The target was a bacterial DUF4180 domain-containing protein.

Target sequence: MTDQTRDIHGVRVLVFNAQGDKLVGERDANIFLSAIWEHEATLAVIPVSRLGDDFLDLRTRIAGEVIQKFVNYQVRLVILGDISAWTSTSKALRDFVYETNRGGSLWFVNDLPELDQKLSAAG

Starting minibinder sequence: DYFERVAGFLEVQARRARGLPVDYGLLRRLRRRFDRLLARIARIQARRRRRRGPFTPEEEREYKQAIRQVLDAMYAMDAEVKAAE

Backbone model:
Amino acid sequence: MTDQTRDIHGVRVLVFNAQGDKLVGERDANIFLSAIWEHEATLAVIPVSRLGDDFLDLRTRIAGEVIQKFVNYQVRLVILGDISAWTSTSKALRDFVYETNRGGSLWFVNDLPELDQKLSAAG
Amino acid sequence: DYFERVAGFLEVQARRARGLPVDYGLLRRLRRRFDRLLARIARIQARRRRRRGPFTPEEEREYKQAIRQVLDAMYAMDAEVKAAE
């Protein structure tokens, strides 16, 4: 299976395969950024299965560093799938997800129809 | 549009570097490299448009190589600014 490009409301999106190298930290972001730029995409959809175990642990600051790198490289980031394993035990993460979904740099969505809706509203 | 995306990246780096002890000579050399690489990408895209078909295997290799080199230059600039922070 390969990564798939889509054009959604004028945005070229790259949806990463659920299987593959994990986004463990800032250095691993380069693998994803390379693919994004090579496919001429401006928005990366990364399934939850591609996240390192500590990515959503806010105490590690991994997510913040990765987000900042994607922003600096002119790429919007979307995490796709169920994150209840982390949000069920962390109020800080629940609050973070709520706030970031109101912005434009990082979104958490359950599925691609939800992403479609958010891109429609943002446009 | 790679020109616009590189320009946005450069604006961020310029803001970050303000007042920091960065190697401005390196940053200027990298900016010139961006110009050359973006021009190469534009020429490859123009060739494809004139031919009105998909990239040939050679064009695709050249295109991906140029994009990789842009990314490498971006990584080098990012590392220089980060080291000075």

None of these binders was made or assayed, and all structures and effects on binding are computed predictions.

The first candidate had asparagine in place of Leu71, a binder residue that rested against Ser34 and Trp37 of the target. It scored far below the starting design, which remained the working design. No reliable binding mode was found. A polar amide was probably a poor replacement for the hydrophobic surface that leucine offered the tryptophan ring.

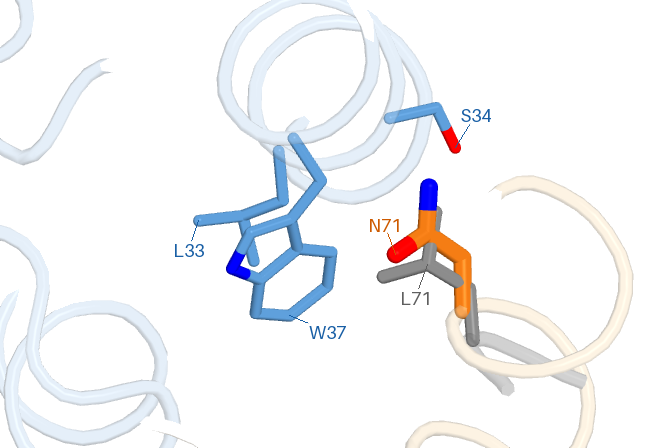
Asparagine (orange) in place of Leu71 (gray), with target residues Leu33, Ser34 and Trp37 in blue. Each close-up shows one of several predicted models, with close polar atoms joined by dashes; some don't hold up in repeat predictions, and the text doesn't count them.

The second candidate combined histidine in place of Arg5 with isoleucine in place of Tyr75. Arg5 lay against the target's Trp37, Thr42 and Gln74 and hydrogen-bonded to the Ala41 backbone, while Tyr75 contacted Asn30 and Tyr73 and hydrogen-bonded to Ser34 and the Asn30 backbone. The pair was predicted to destabilize the complex and was dropped. His5 kept the packing but bonded instead to the backbone of Tyr73 and Gln74, and Ile75 only grazed Asn30 and Tyr73. The binder's Gly8 and Arg68 also lost hydrogen bonds to the target. Poorer coverage at position 75 may have contributed, although the two effects could not be separated.

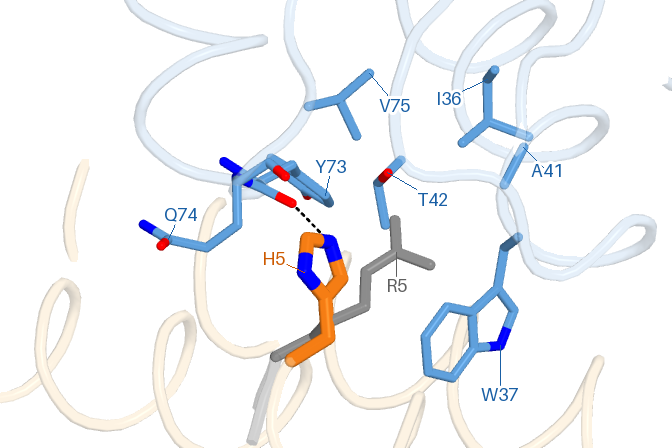
Histidine in place of Arg5, with target residues including Trp37, Ala41, Thr42, Tyr73 and Gln74.

Serine was next put in place of Asp78, which touched and hydrogen-bonded to the target's Tyr73 but sat near the like charge of Glu26. This candidate scored far below the working design and could not be placed on the target with confidence. Any relief of charge repulsion was apparently outweighed, perhaps because serine was too short to engage Tyr73.

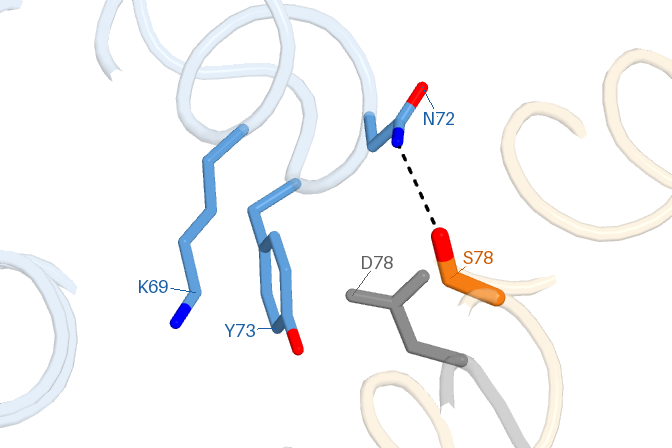
Serine in place of Asp78, with target residues Lys69, Asn72 and Tyr73.

Phenylalanine in place of Tyr75 removed only the hydroxyl from a side chain that hydrogen-bonded to the target's Asn30 and Ser34 and lay against Asn30 and Tyr73. The substitution was predicted to stabilize the complex greatly, and the candidate became the working design. Phe75 retained the ring contacts without either hydrogen bond. The ring therefore seemed to be the useful part, and the hydroxyl's bonds may not have repaid the cost of taking it out of water.

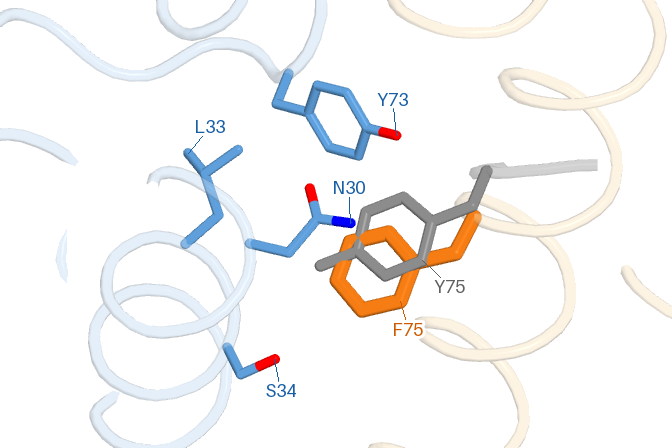
Phenylalanine in place of Tyr75, with target residues Asn30, Leu33, Ser34 and Tyr73.

The fifth candidate carried glutamine in place of Phe9, whose ring lay against the target's Tyr73. It scored far below the working design. Gln9 still reached Tyr73, but the binder's Asp78 lost its hold on that residue and Arg5 no longer touched Thr42. A flexible, polar side chain probably supported this part of the interface less well than an aromatic ring.

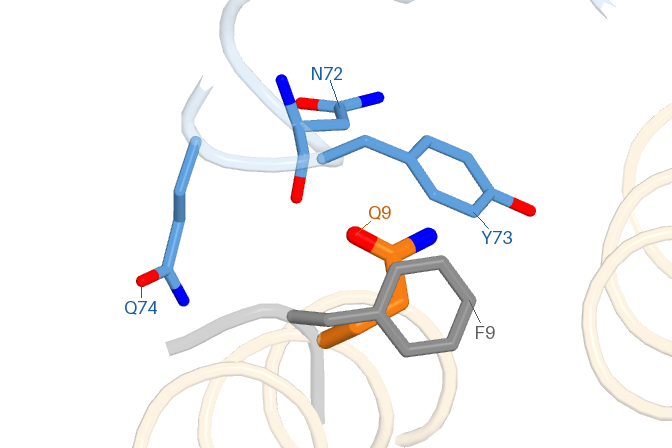
Glutamine in place of Phe9, with target residues Asn72, Tyr73 and Gln74.

Methionine was then tried in place of Phe75, which covered the target's Asn30 and Tyr73. The candidate scored below the working design and was set aside. Met75 touched the same residues, while the binder's Leu71 gained contact with Tyr73 and Tyr63 lost its packing against Glu40. These contacts did not clearly explain the decline, but a rigid, flat ring may have fitted the surface better than a flexible chain.

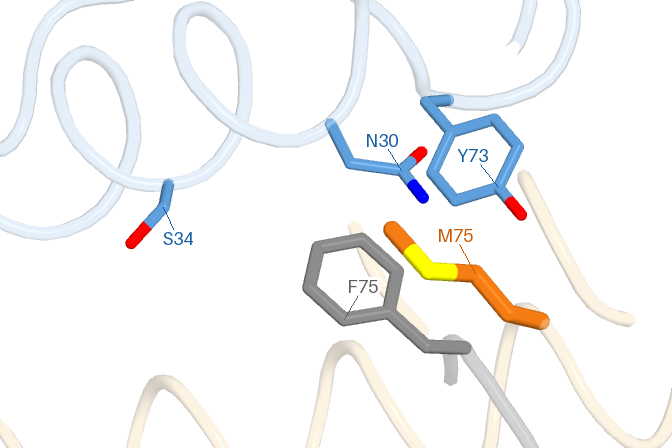
Methionine in place of Phe75, with target residues Asn30, Ser34 and Tyr73.

The seventh candidate had tyrosine in place of Arg5 and lysine in place of Phe75. On the target, the arginine contacted Trp37, Ala41, Thr42 and Gln74, and the phenylalanine contacted Asn30 and Tyr73. Together the substitutions were predicted to destabilize the complex severely, and no dependable arrangement of the two chains emerged. A bulky ring at position 5, a charge at the hydrophobic position 75, or both could have been responsible.

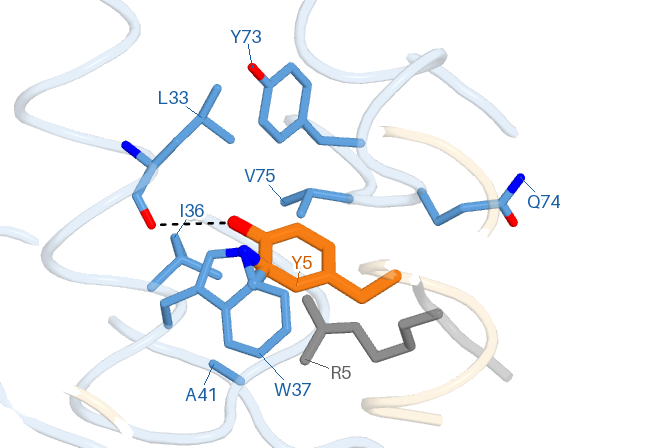
Tyrosine in place of Arg5, with target residues including Trp37, Ala41, Tyr73 and Gln74.

Leucine in place of Phe9 exchanged the ring beside the target's Tyr73 for an aliphatic group. The result scored far below the working design. Leu9 touched both Asn72 and Tyr73, although the binder's Arg5 again lost contact with Thr42. Since glutamine had also fared poorly here, the position appeared to need the size or aromatic face of phenylalanine, and hydrophobicity alone was insufficient.

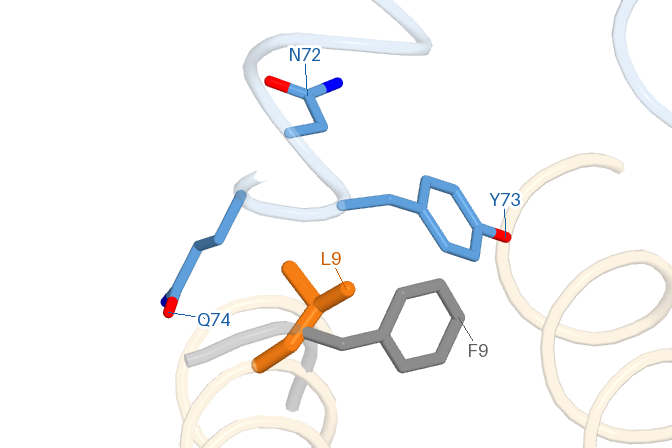
Leucine in place of Phe9, with target residues Asn72, Tyr73 and Gln74.

In the ninth candidate, arginine stood in place of Tyr63, which touched and hydrogen-bonded to Glu40 in a target loop. It scored about level with the working design, so tyrosine was retained. Arg63 formed a salt bridge with Glu40, and the binder's Val70 gained contact with Trp37 as Ile67 lost contact with Glu38. One polar interaction had apparently been traded for another of similar value.

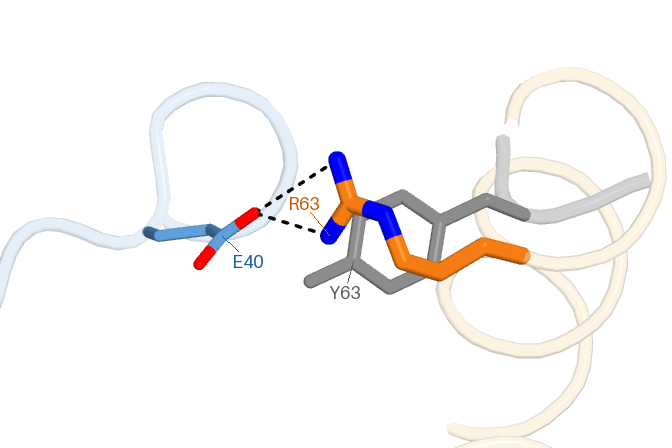
Arginine in place of Tyr63, with target residue Glu40.

Tryptophan was placed next in the binder, in place of Asp78. In the working design, this aspartate formed a salt bridge with the target's Lys69 as well as touching and hydrogen-bonding to Tyr73. Severe destabilization of the complex was predicted, and the binding mode was left uncertain. The indole could not reproduce the carboxylate's interactions and may also have been too large for the site.

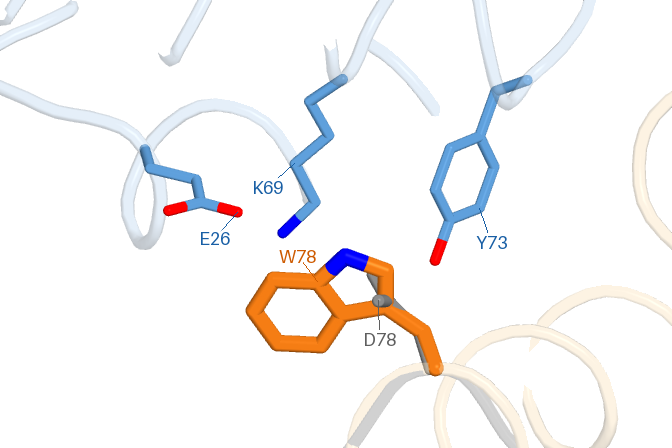
Tryptophan in place of Asp78, with the variant laid onto the earlier design's pose beside target residues Glu26, Lys69 and Tyr73.

The eleventh candidate paired leucine in place of Tyr63, the partner of the target's Glu40, with asparagine in place of Asp78, the partner of Lys69 and Tyr73. It scored far below the working design. Leu63 made no persistent contact, and Asn78 touched Tyr73 without the hydrogen bond or the salt bridge. The binder's Lys82 also lost its salt bridge to Glu26. A need for the carboxylate would fit all the substitutions at position 78, but the change at 63 could have shared in this loss.

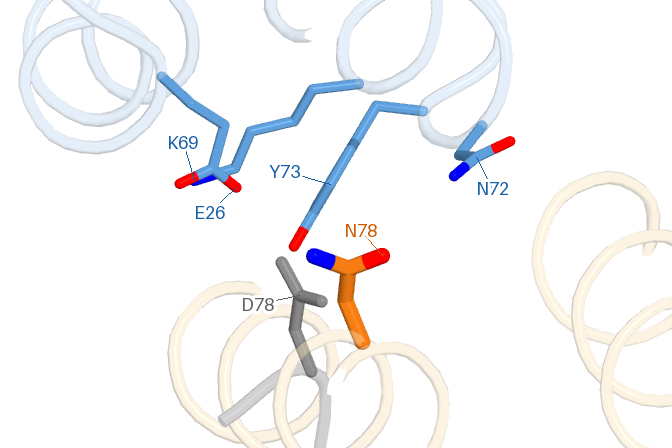
Asparagine in place of Asp78, with target residues Glu26, Lys69, Asn72 and Tyr73.

Arginine in place of Val6 was then combined with valine in place of Ile67. Val6 rested on the target's Trp37, and Ile67 on Glu38. This combination was predicted to be strongly destabilizing and gave no trustworthy model of the complex. A long, charged side chain may have crowded Trp37, or shortening residue 67 may have weakened nearby packing; neither substitution was examined alone.

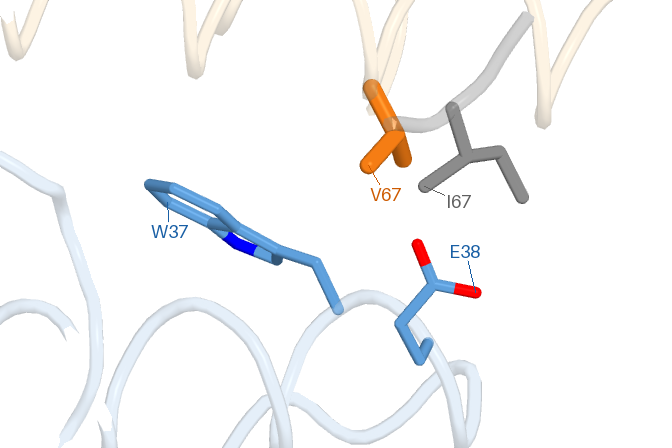
Valine in place of Ile67, with target residues Trp37 and Glu38.

The thirteenth candidate had phenylalanine in place of Arg5, which lay along the target's Trp37, Thr42 and Gln74 and bonded to the Ala41 backbone. It scored far below the working design, with no well-defined position on the target. Histidine and tyrosine at this site had also appeared in lower-scoring candidates, suggesting that a rigid ring fitted poorly between Trp37 and the adjacent loops.

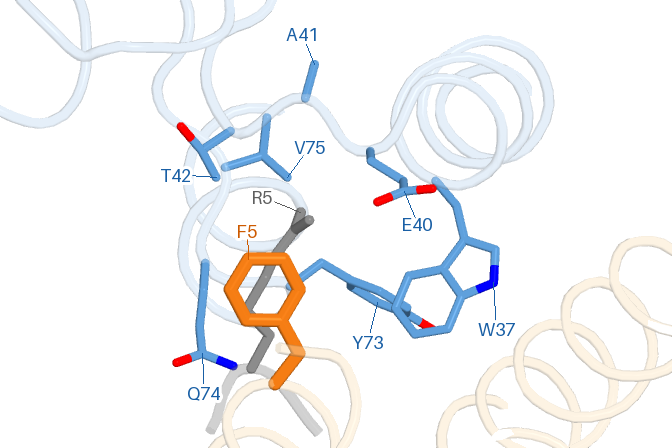
Phenylalanine in place of Arg5, with target residues including Trp37, Ala41, Thr42 and Gln74.

Glutamine in place of Arg5 altered the same contacts with the target's Trp37, Ala41, Thr42 and Gln74. This candidate scored above the working design and replaced it. Gln5 kept only the packing against Trp37 and Gln74. Elsewhere in the binder, Val70 came to rest on Trp37, and Ile67 gave up its contact with Glu38 while its backbone gained a hydrogen bond to Trp37. A shorter, neutral side chain that was still flexible may have let the third helix settle more closely around the tryptophan.

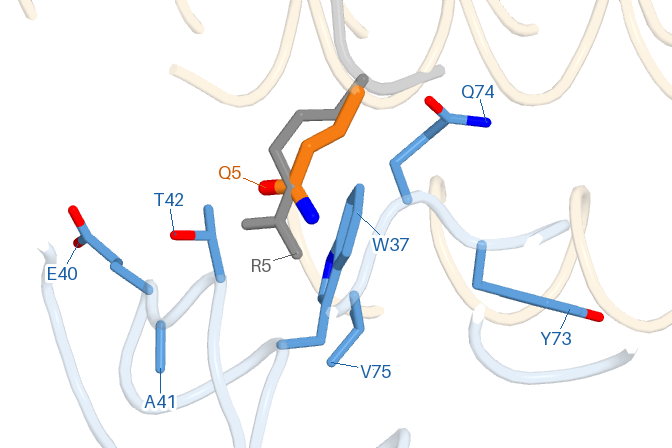
Glutamine in place of Arg5, with target residues including Trp37, Ala41, Thr42 and Gln74.

The fifteenth candidate carried serine in place of Phe75 and glutamine in place of Lys82. The phenylalanine covered the target's Asn30 and Tyr73, and the lysine formed a salt bridge with Glu26. A large loss of complex stability was predicted, and the candidate could not be positioned reliably. Removal of the ring, the charge pair or both was the likely cause.

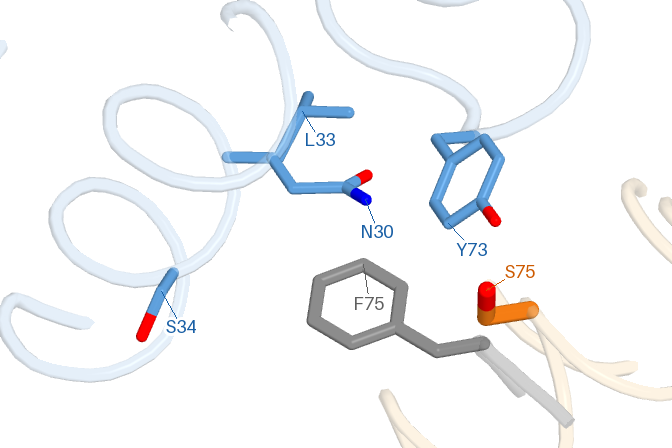
Serine in place of Phe75, with target residues Asn30, Leu33, Ser34 and Tyr73.

Valine in place of Tyr2 was introduced together with arginine in place of Ile67. Tyr2 touched the target's Trp37 and Glu40 and bonded to the Trp37 backbone, while Ile67 bonded to Trp37 through its own backbone. The pair was predicted to stabilize the complex and was carried forward. Val2 touched only Trp37. Arg67 kept its backbone hydrogen bond, added one to the Trp37 backbone, and lay against Trp37 and Glu40. The binder's Tyr63 lost its contacts with Glu40, Arg68 lost a salt bridge to Glu38, and Asp78 again sat near Glu26. Arginine seemed to take over the role of Tyr2, perhaps using space freed by valine, but neither substitution could be credited separately.

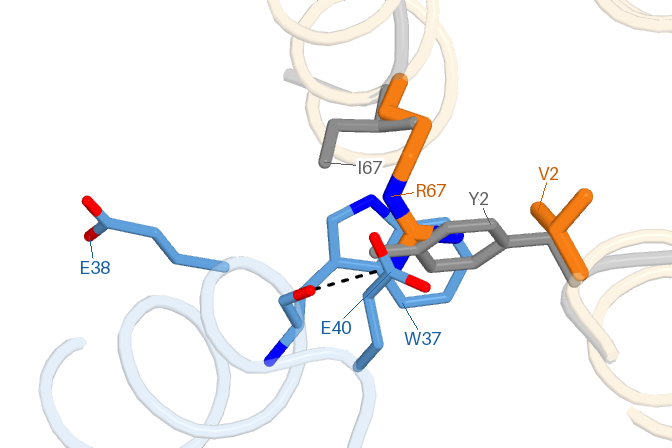
Arginine in place of Ile67 and valine in place of Tyr2, with target residues Trp37, Glu38 and Glu40.

That candidate was the best overall. It differed from the start by Val2, Gln5, Arg67 and Phe75, scored far above it, and had a confidently predicted interface.

Final sequence: DVFEQVAGFLEVQARRARGLPVDYGLLRRLRRRFDRLLARIARIQARRRRRRGPFTPEEEREYKQARRQVLDAMFAMDAEVKAAE

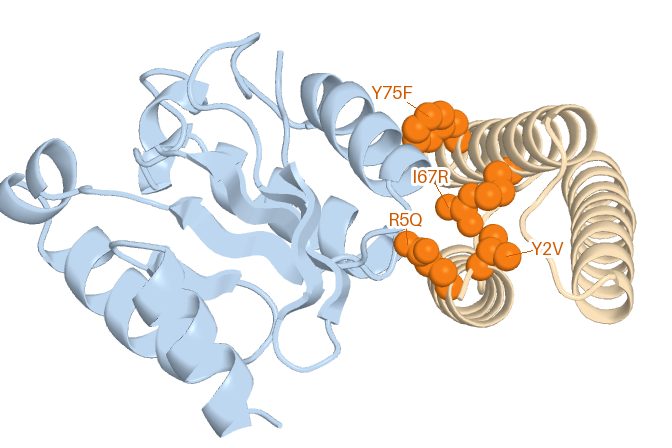
The final complex, with the target in pale blue, the binder in pale orange and the side chains that differ from the start as orange spheres.

Overall, the predictions favored a binder that enclosed the target's Trp37 and Tyr73. Trp37 was surrounded by the binder's Val2, Gln5, Arg67, Val70, Leu71 and Met74. Here the preference was for a hydrophobic residue at 71, a flexible, neutral side chain at 5, and, as a pair, valine at 2 with arginine at 67. Tyr73 was met by Met74, Phe9, Phe75 and Asp78, with phenylalanine favored at both 9 and 75 and the hydrogen-bonding carboxylate at 78. The binder's Gly8, Val12 and Lys82 completed the interface at Gln74, Asn72 and Glu26, respectively, although their individual value was not established. Position 63 accepted tyrosine or arginine.

The predictions argued against rings at position 5, an amide at 71, non-aromatic residues at 9 or 75, a ring hydroxyl at 75, and replacement of Asp78. Added polar bonds were not a dependable guide, since the largest predicted gain came from giving up hydrogen bonds while keeping an aromatic ring against the target.